Student: The target is the ribonuclease P protein component from Aquificota: METLKSPYIRSLLKEGRLIKTDYMIALFRKNNLGRPRFAFIISRKFSKKAVDRNRTKRIIKEALRLYGETLKNMGYDIALIPKKNILGKKTQDLYRDIKLIEKKLEEDAEKIAD

The starting antibody Fv, with its heavy (HC) and light (LC) chains each numbered sequentially, is: VH: QVQLQESGPGLVKPSETLSLTCTVSGFSINKFFWHWVRQAPGKGLEWLGVIFQNGNTNYNTPFTSRLTISVDTSKNQFSLKLSSVTAADTAVYYCARSALSPFRHWGQGTLVTVSS VL: EIVLTQSPDFQSVTPKEKVTITCRASQSVFEWLHWYQQKPDQSPKLLIKHVSELVSGIPSRFSGSGSGTDFTLTINSLEAEDAATYYCQQVNGGTFTFGQGTKLEIK

Co-folded model of the target and the binder:
């Protein structure tokens, strides 16, 4: 999974389009790579416990791997910002979030093609 | 307007390789997703596989050992090769495009008959 | 692998009737289910995307509903031109598989 570098993260957070899902917020912008790049925005404001932050990043990455098979082939830069209610959740609880992100990216791609 | 057109031999001998090309006009093939679907006479639609804009492919499980989908960006075409064909592979073959998931644009289809 | 089972396989219907076609998925597909219409000797045509979103240019007598594993295509007040075969399609895990089809004929 490719990660987005710091200067690109700042512009994405400022200029990206927003998707709200059950357990996270996504900000996205088209790229020309034919593949996604991710930023995981998981700060101490989300949780002061490193174990929480690391586990949250791990379950999000695993959900992307399991449920984002078509997303892997879309050319978008995506920042993922977990909501506090993700604490205690499991990878499978993020299925709907991943599928909603894919649907919104599909809608964006179709508008740009037109 | 995007248009897709299938082309290739209408008759293929058993055990040989079925080879078809989809020519795309009005849209660049290096964007979006490109599919092959077939329909045996009197039967339903069967998705065969996809080639993504990045060149990755995914094939329907029964075809993983026999199917190759490839792209030629210089000709704005993508192709299907299905090896070791039998009479069961007789079908109308369609190409289709999706931005991600619904197939909004289809070719007109081409009949391929597998016969001695 | 996700299997889509449509019901019925075939239905003979009278114009102006309400027609209901079902699609059952072997696993939940969330809202990643689409409906297509195919008339004889024609390519399939997208009718409804994402369960219930009617595609531009499709008559409003077509509607879709459902969630999870059970989905329905409804034709409210059938017209003669609606005689066709209808397919559901799931999109999950990078696969794009179809149900077996439902053929509608006019009585």
């Amino acid at each position: 999974m490719e990660t987005l570098k710091s200067p690109y993260i700042r512009s994405l957070l400022k200029e990206g389009r927003l998707i709200k899902t059950d357990y996270m917020i996504a900000l996205f912008r088209k790229n020309n790579l034919g593949r996604p790049r991710f930023a995981f925005i998981i700060s101490r404001k989300f949780s002061k416990k490193a174990v929480d932050r690391n586990r949250t990043k791990r379950i999000i990455k695993e959900a992307l791997r399991l449920y984002g098979e078509t997303l892997k082939n879309m050319g978008y830069d995506i920042a993922l910002i977990p909501k506090k209610n993700i604490l205690g959740k499991k990878t499978q609880d993020l299925y709907r979030d991943i599928k909603l992100i894919e649907k919104k990216l599909e809608e964006d791609a179709e508008k740009i093609a037109d | 307007q995007v248009q897709l057109q299938e082309s290739g031999p209408g008759l293929v001998k058993p055990s040989e390789t079925l080879s078809l090309t989809c020519t795309v006009s009005g849209f660049s093939i290096n964007k979006f997703f490109w599919h092959w679907v077939r329909q045996a006479p009197g039967k339903g639609l069967e998705w065969l596989g996809v080639i993504f804009q990045n060149g990755n492919t995914n094939y329907n499980t029964p075809f993983t050992s026999r199917l190759t989908i490839s792209v030629d960006t210089s000709k704005n075409q993508f192709s299907l090769k299905l090896s070791s064909v039998t009479a069961a592979d007789t079908a109308v073959y369609y190409c289709a495009r999706s931005a991600l998931s619904p197939f909004r644009h289809w070719g007109q289809g081409t009949l391929v008959t597998v016969s001695s | 692998e996700i299997v889509l089972t449509q019901s019925p396989d075939f239905q003979s219907v009278t114009p102006k009737e309400k027609v209901t076609i079902t699609c059952r998925a072997s696993q939940s597909v969330f809202e990643w289910l689409h409906w297509y219409q195919q008339k004889p000797d024609q390519s399939p045509k997208l009718l409804i995307k994402h369960v219930s979103e009617l595609v531009s240019g499709i008559p409003s007598r077509f509607s879709g509903s459902g969630s999870g594993t059970d989905f329905t295509l409804t034709i409210n007040s059938l017209e003669a031109e609606d005689a066709a075969t209808y397919y559901c399609q799931q999109v999950n895990g990078g696969t794009f598989t179809f149900g077996q089809g439902t053929k509608l004929e006019i009585k």

Tutor: All structures and binding outcomes here are computed predictions, not measurements.

Student: Does a candidate with HC F32I, LC F30Y and LC E53Q retain, exceed or fall short of the starting design's binding? HC F32 touches target A109 and A113, LC F30 touches target Y95, and LC E53 forms a salt bridge with target K103.

Tutor: Its predicted binding falls far short. LC Y30 still meets Y95, but HC I32 loses steady contact and LC Q53 only grazes K103. Losing both packing and a charge pair probably explains it, and the start remains our baseline.

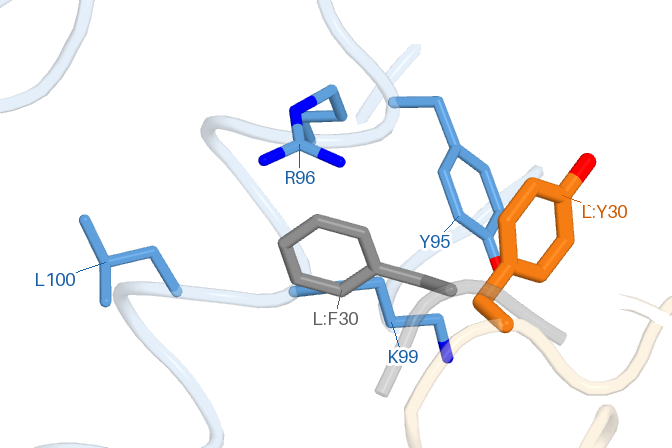
LC F30Y near target Y95 and K99, with the old side chain gray, the new one orange and target residues blue. Here and below, any dashes link polar atoms that lie close in one sampled model; the text counts only contacts that most of the models share.

Student: Before I order HC F33R with HC L100H, do they hurt binding? HC F33 rests on target N73, and HC L100 on target T70, M74, E102 and E106.

Tutor: Yes, predicted binding suffers badly. No reliable pose emerges, so I can only infer that polar side chains are poor substitutes for this hydrophobic packing.

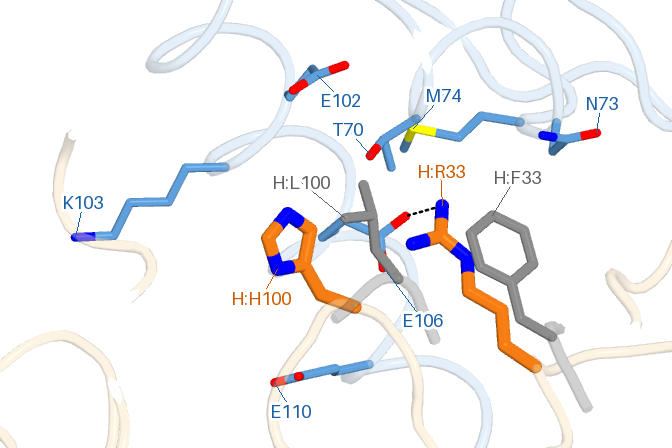
HC L100H and F33R near target T70, N73, M74 and E106.

Student: Are HC N56L, LC V29W and LC W32K an improvement? HC N56 hydrogen-bonds to target N73, LC V29 has no steady contact, and LC W32 lies against target K99, E102 and K103.

Tutor: No, a large predicted regression. The binder's placement becomes uncertain. Leucine cannot make that side-chain hydrogen bond, and lysine may be repelled by the target's lysines, but neither cause is isolated.

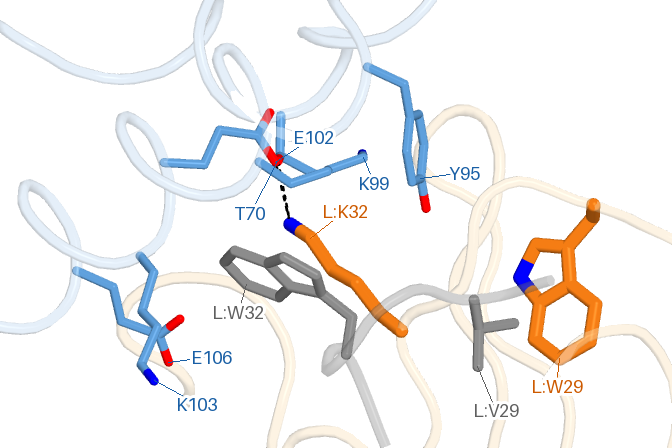
LC W32K and V29W near target K99, E102 and K103.

Student: Is HC Q53Y with LC F30E an improvement or a regression? HC Q53 touches target G34 and hydrogen-bonds to the backbone of N73, while LC F30 touches target Y95.

Tutor: A predicted regression. HC Y53 bonds to the target backbone at G34, N73 and G75, but LC E30 only brushes Y95 and R96. The lost aromatic packing may outweigh the new bonds.

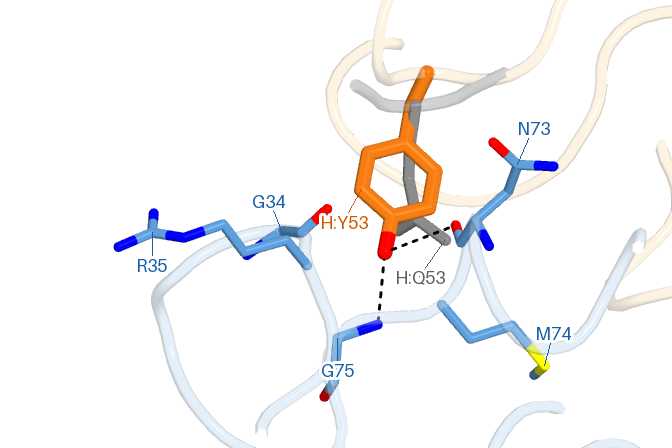
HC Q53Y near target G34, N73 and G75.

Student: How do HC F33L and LC N92F affect recognition? HC F33 contacts target N73, and LC N92 hardly reaches target Y95 and K99.

Tutor: Modelled recognition suffers. LC F92 settles against Y95 and K99, but HC L33 makes only faint contact, and HC N54 loses its bond to target G34. Leucine may be too small to replace the ring.

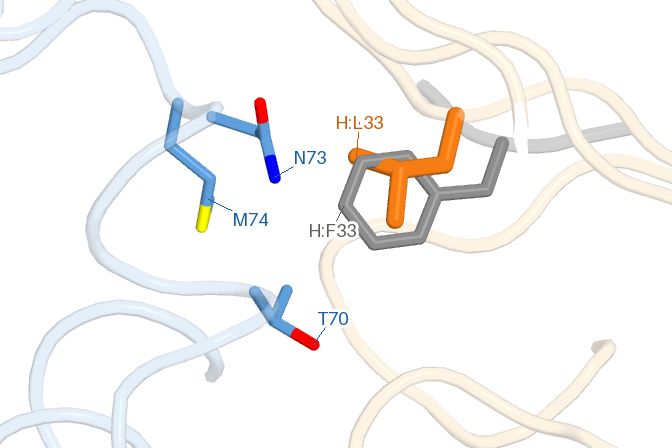
HC F33L near target T70, N73 and M74.

Student: Do HC F32I, HC F52H and LC E53F match, exceed or fall short of the baseline? On the target, HC F32 covers A109 and A113, HC F52 meets N73, and LC E53 pairs with K103.

Tutor: They fall far short in the prediction. Without a trustworthy pose the contacts cannot say why, though phenylalanine certainly cannot keep a salt bridge.

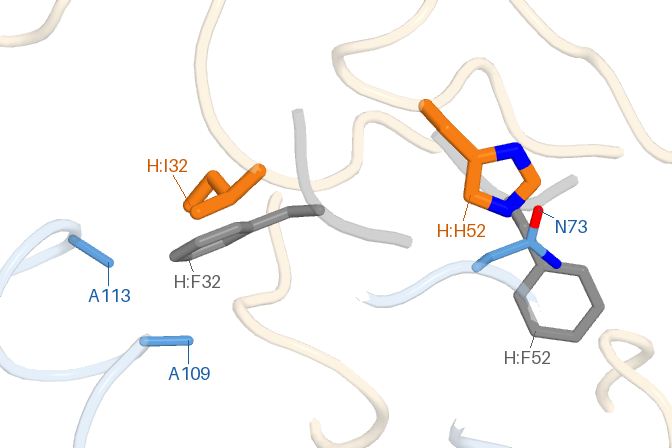
HC F32I and F52H near target N73, A109 and A113.

Student: Would ordering HC F33L, HC A99N and LC F30Q cost me binding? The old residues touch target N73, E110 and Y95, respectively.

Tutor: Yes, binding is expected to suffer greatly. The complex is too uncertain to read, but removing aromatic rings from both chains is a plausible cause.

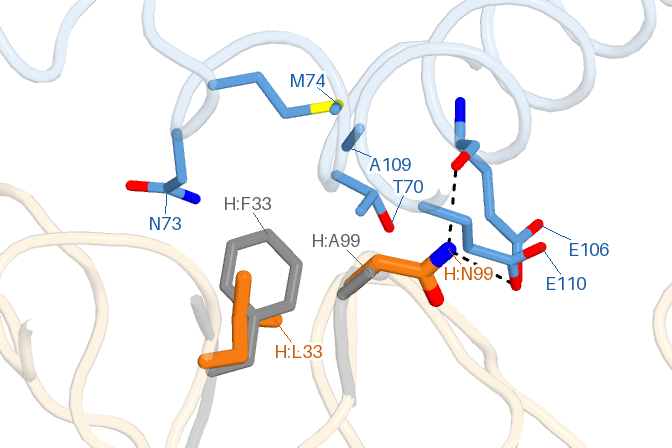
HC A99N and F33L near target N73, E106 and E110.

Student: Does combining HC F33L, LC W32Y and LC H50S improve binding? HC F33 meets target N73, LC W32 spans target K99, E102 and K103, and LC H50 touches K103 and hydrogen-bonds to E106.

Tutor: No, the prediction is a steep regression. LC Y32 bonds to the backbone of K99 and K103 but leaves E102. LC S50 loses the E106 bond, and HC L33 just skims target T70. These smaller side chains probably leave the interface underfilled.

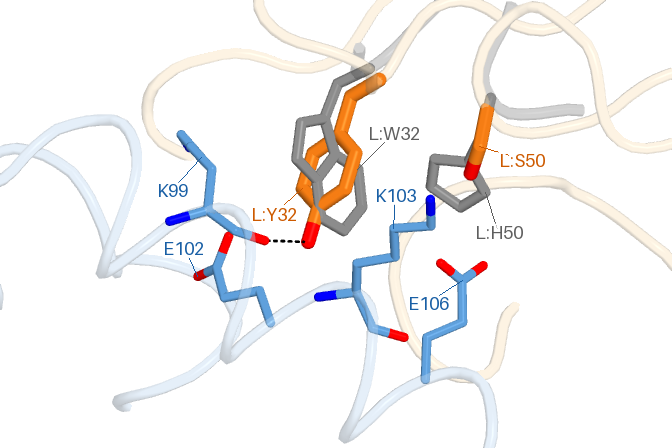
LC W32Y and H50S near target K99, E102, K103 and E106.

Student: Are HC R104N, LC F30W and LC G94H a step forward or back? HC R104 has no steady contact, LC F30 meets target Y95, and LC G94 grazes target E69 and T70.

Tutor: A step back in predicted binding. LC W30 lies on target R96 and K99 instead, the other mutations add no firm contact, and HC L100 loses target E102. The bulkier ring may disturb the fit.

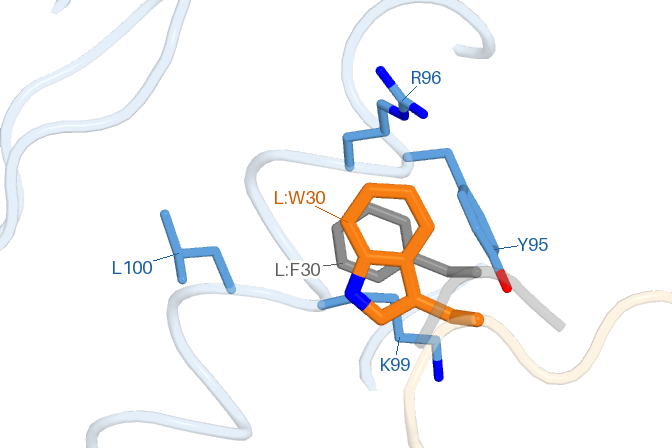
LC F30W near target Y95, R96 and K99.

Student: What happens to recognition with HC P102Y, LC N92S and LC G94L? HC P102 touches target E106. LC N92 only brushes target Y95 and K99, as LC G94 does E69 and T70.

Tutor: Predicted recognition improves greatly, and all three mutations enter the baseline. HC Y102 covers target E106 and E110, LC L94 rests against E69 and T70, and LC S92 has no steady contact. Elsewhere, HC R97 gains a salt bridge to E110, and LC F30 moves from Y95 to K99. The larger side chains likely fill unused space, though no single mutation can take the credit.

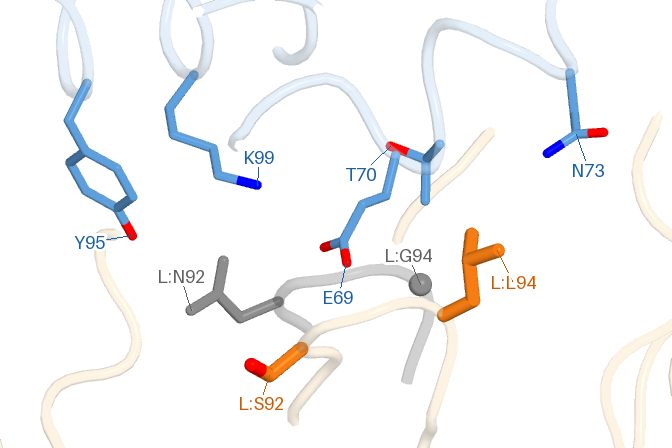
LC G94L and N92S near target E69, T70, Y95 and K99.

Student: Do HC F32I, LC F30Y and LC E53T retain, exceed or fall short of this baseline's binding? HC F32 touches target A109 and A113, LC F30 touches target K99, and LC E53 pairs with target K103.

Tutor: Computed binding falls well short, a large loss. LC Y30 meets target Y95, HC I32 scarcely reaches A109, and LC T53 loses the salt bridge. Again, the HC ring, the LC acid or both seem important.

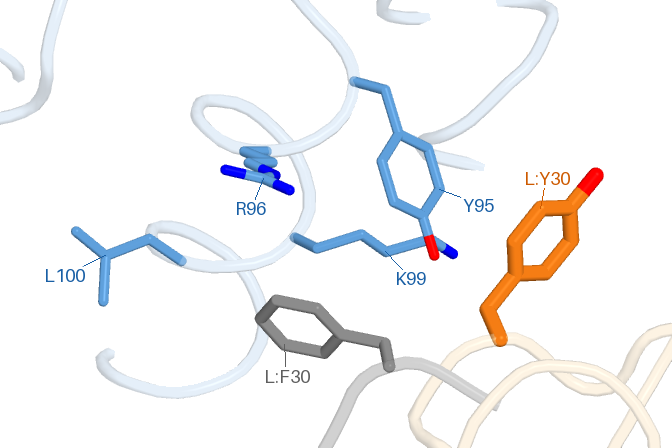
LC F30Y near target Y95, R96 and K99.

Student: Before LC F30Q and LC G93H go on my order sheet, do they hurt? LC F30 lies on target K99, and the LC G93 backbone hydrogen-bonds to target E69.

Tutor: Yes, modelled binding suffers. LC Q30 touches target Y95 and LC H93 bonds to E69, but HC L100 loses its backbone bond to target E106. Glutamine may be a poor replacement for a ring lying along lysine's hydrocarbon stem.

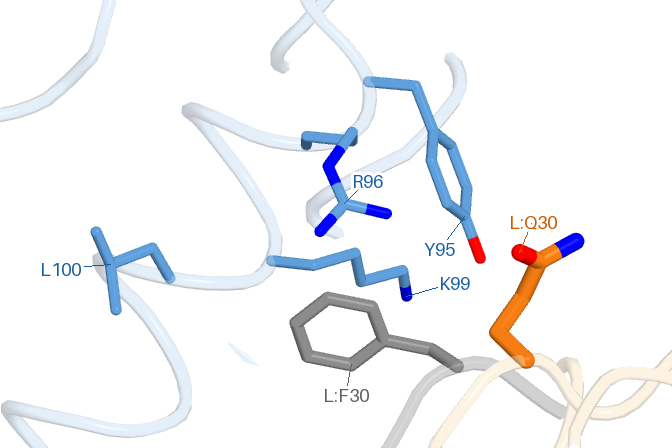
LC F30Q near target Y95 and K99.

Student: Is a candidate with HC F33Y, HC R97N and LC F30Y an improvement? HC F33 now touches target T70, N73 and M74, HC R97 pairs with target E110, and LC F30 meets target K99.

Tutor: No, a large computed regression. HC Y33 bonds to the backbone of N73 and M74 but leaves T70, while LC Y30 touches Y95 and K99. HC N97 loses the salt bridge, which may be a substantial part of the cost.

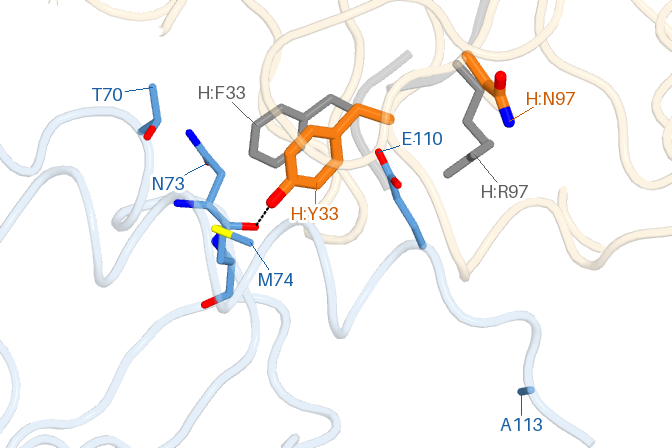
HC F33Y and R97N near target N73, M74 and E110.

Student: Are HC Q53E, LC W32F and LC G93R an improvement or a regression? HC Q53 touches target G34, LC W32 spans target K99, E102 and K103, and LC G93 bonds to target E69 through its backbone.

Tutor: A predicted improvement, and this becomes the baseline. HC E53 forms a salt bridge with target K30 and bonds to the G75 backbone, LC R93 pairs with E69, and LC F32 keeps tryptophan's partners. Complementary charges with preserved packing are the likely reason.

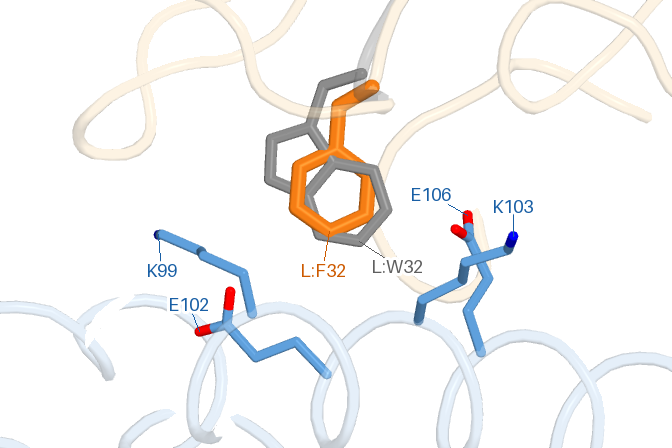
LC W32F near target K99, E102 and K103.

Student: Can you help me understand recognition with HC F27M, HC R97K and LC F32K? HC F27 touches target A113, HC R97 pairs with target E110, and LC F32 covers target K99, E102 and K103.

Tutor: Predicted recognition suffers severely. Both HC replacements keep their partners. LC K32 pairs with E102 but sits close to the positive K99, so repulsion and the missing ring are the likeliest causes.

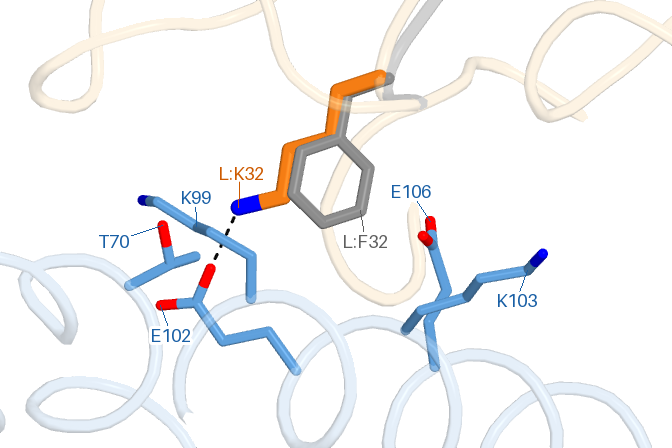
LC F32K near target K99, E102 and K103.

Student: Does HC F33L with HC E53Y match, beat or trail the baseline? HC F33 contacts target T70, N73 and M74, while HC E53 engages target K30 and the G75 backbone.

Tutor: It trails in predicted binding. HC L33 only grazes T70, and HC Y53 touches target G34 without the salt bridge. Both losses may contribute.

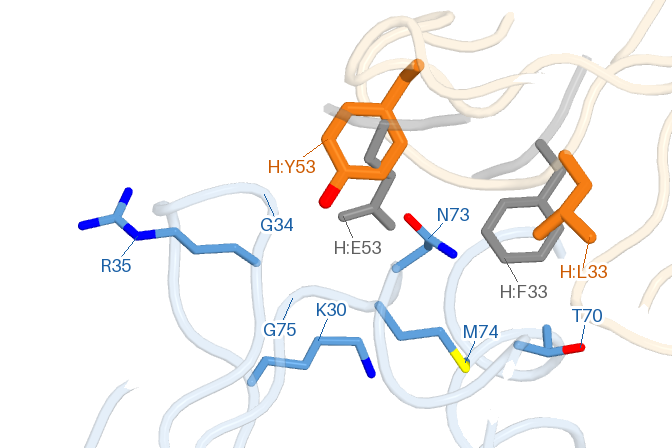
HC E53Y and F33L near target K30, G34, T70 and N73.

Student: If I order HC K31D with LC V91H, does binding suffer? HC K31 currently hydrogen-bonds to target N32, and LC V91 has no steady contact.

Tutor: No, the pair is predicted to help, and both join the baseline. HC D31 forms a salt bridge with target K30, where the starting lysine presents a like charge. LC H91 touches and hydrogen-bonds to target T70. Either new interaction could explain the gain.

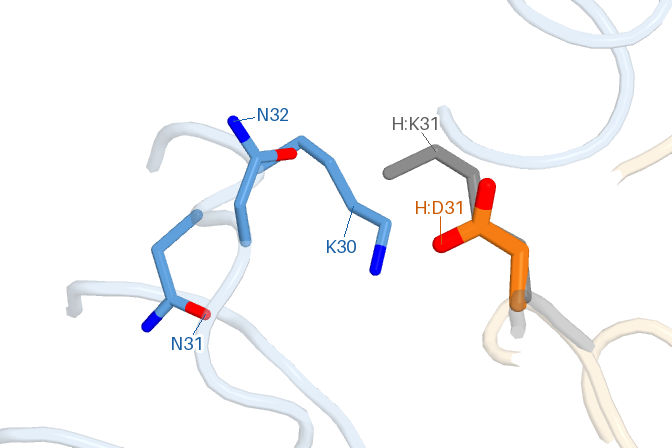
HC K31D near target K30, N31 and N32.

Student: Which design is best overall?

Tutor: The one carrying HC K31D, Q53E and P102Y with LC W32F, V91H, N92S, G93R and G94L. It is predicted to bind far better than the start, with a confidently modelled interface: VH: QVQLQESGPGLVKPSETLSLTCTVSGFSINDFFWHWVRQAPGKGLEWLGVIFENGNTNYNTPFTSRLTISVDTSKNQFSLKLSSVTAADTAVYYCARSALSYFRHWGQGTLVTVSS VL: EIVLTQSPDFQSVTPKEKVTITCRASQSVFEFLHWYQQKPDQSPKLLIKHVSELVSGIPSRFSGSGSGTDFTLTINSLEAEDAATYYCQQHSRLTFTFGQGTKLEIK

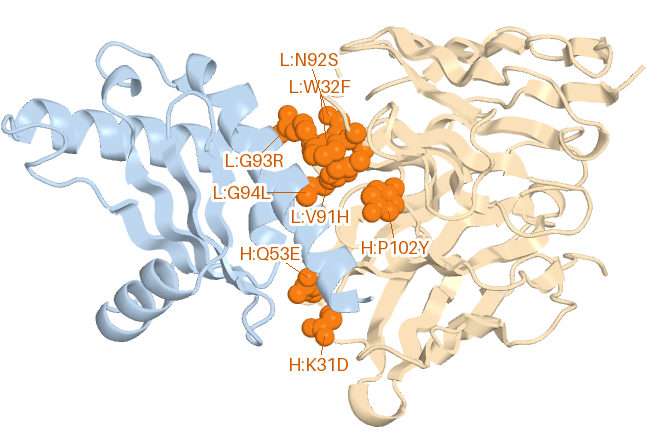
The whole final complex, with the target pale blue, the binder pale orange and side chains that differ from the start as orange spheres.

Student: So what does this target want from a binder?

Tutor: The predictions favor matched charges around well-filled packing. Acids at HC 31 and 53 face target K30, acids at LC 31 and 53 face target K103, and arginines at HC 97 and LC 93 meet target E110 and E69.

Against the target's helices, they favor phenylalanine at HC 32, HC 33, LC 30 and LC 32, tyrosine at HC 102, and leucine at HC 100 and LC 94. Hydrogen bonds complete the fit: HC N54 and N56 to target N73, HC S101 and LC H50 to target E106, and LC H91 to target T70.

They disfavor lysine at LC 32, removing the salt bridges, and replacing the phenylalanines at HC 32, HC 33 or LC 30, even when new hydrogen bonds appear. Since every candidate combines mutations, each single-position preference remains an inference.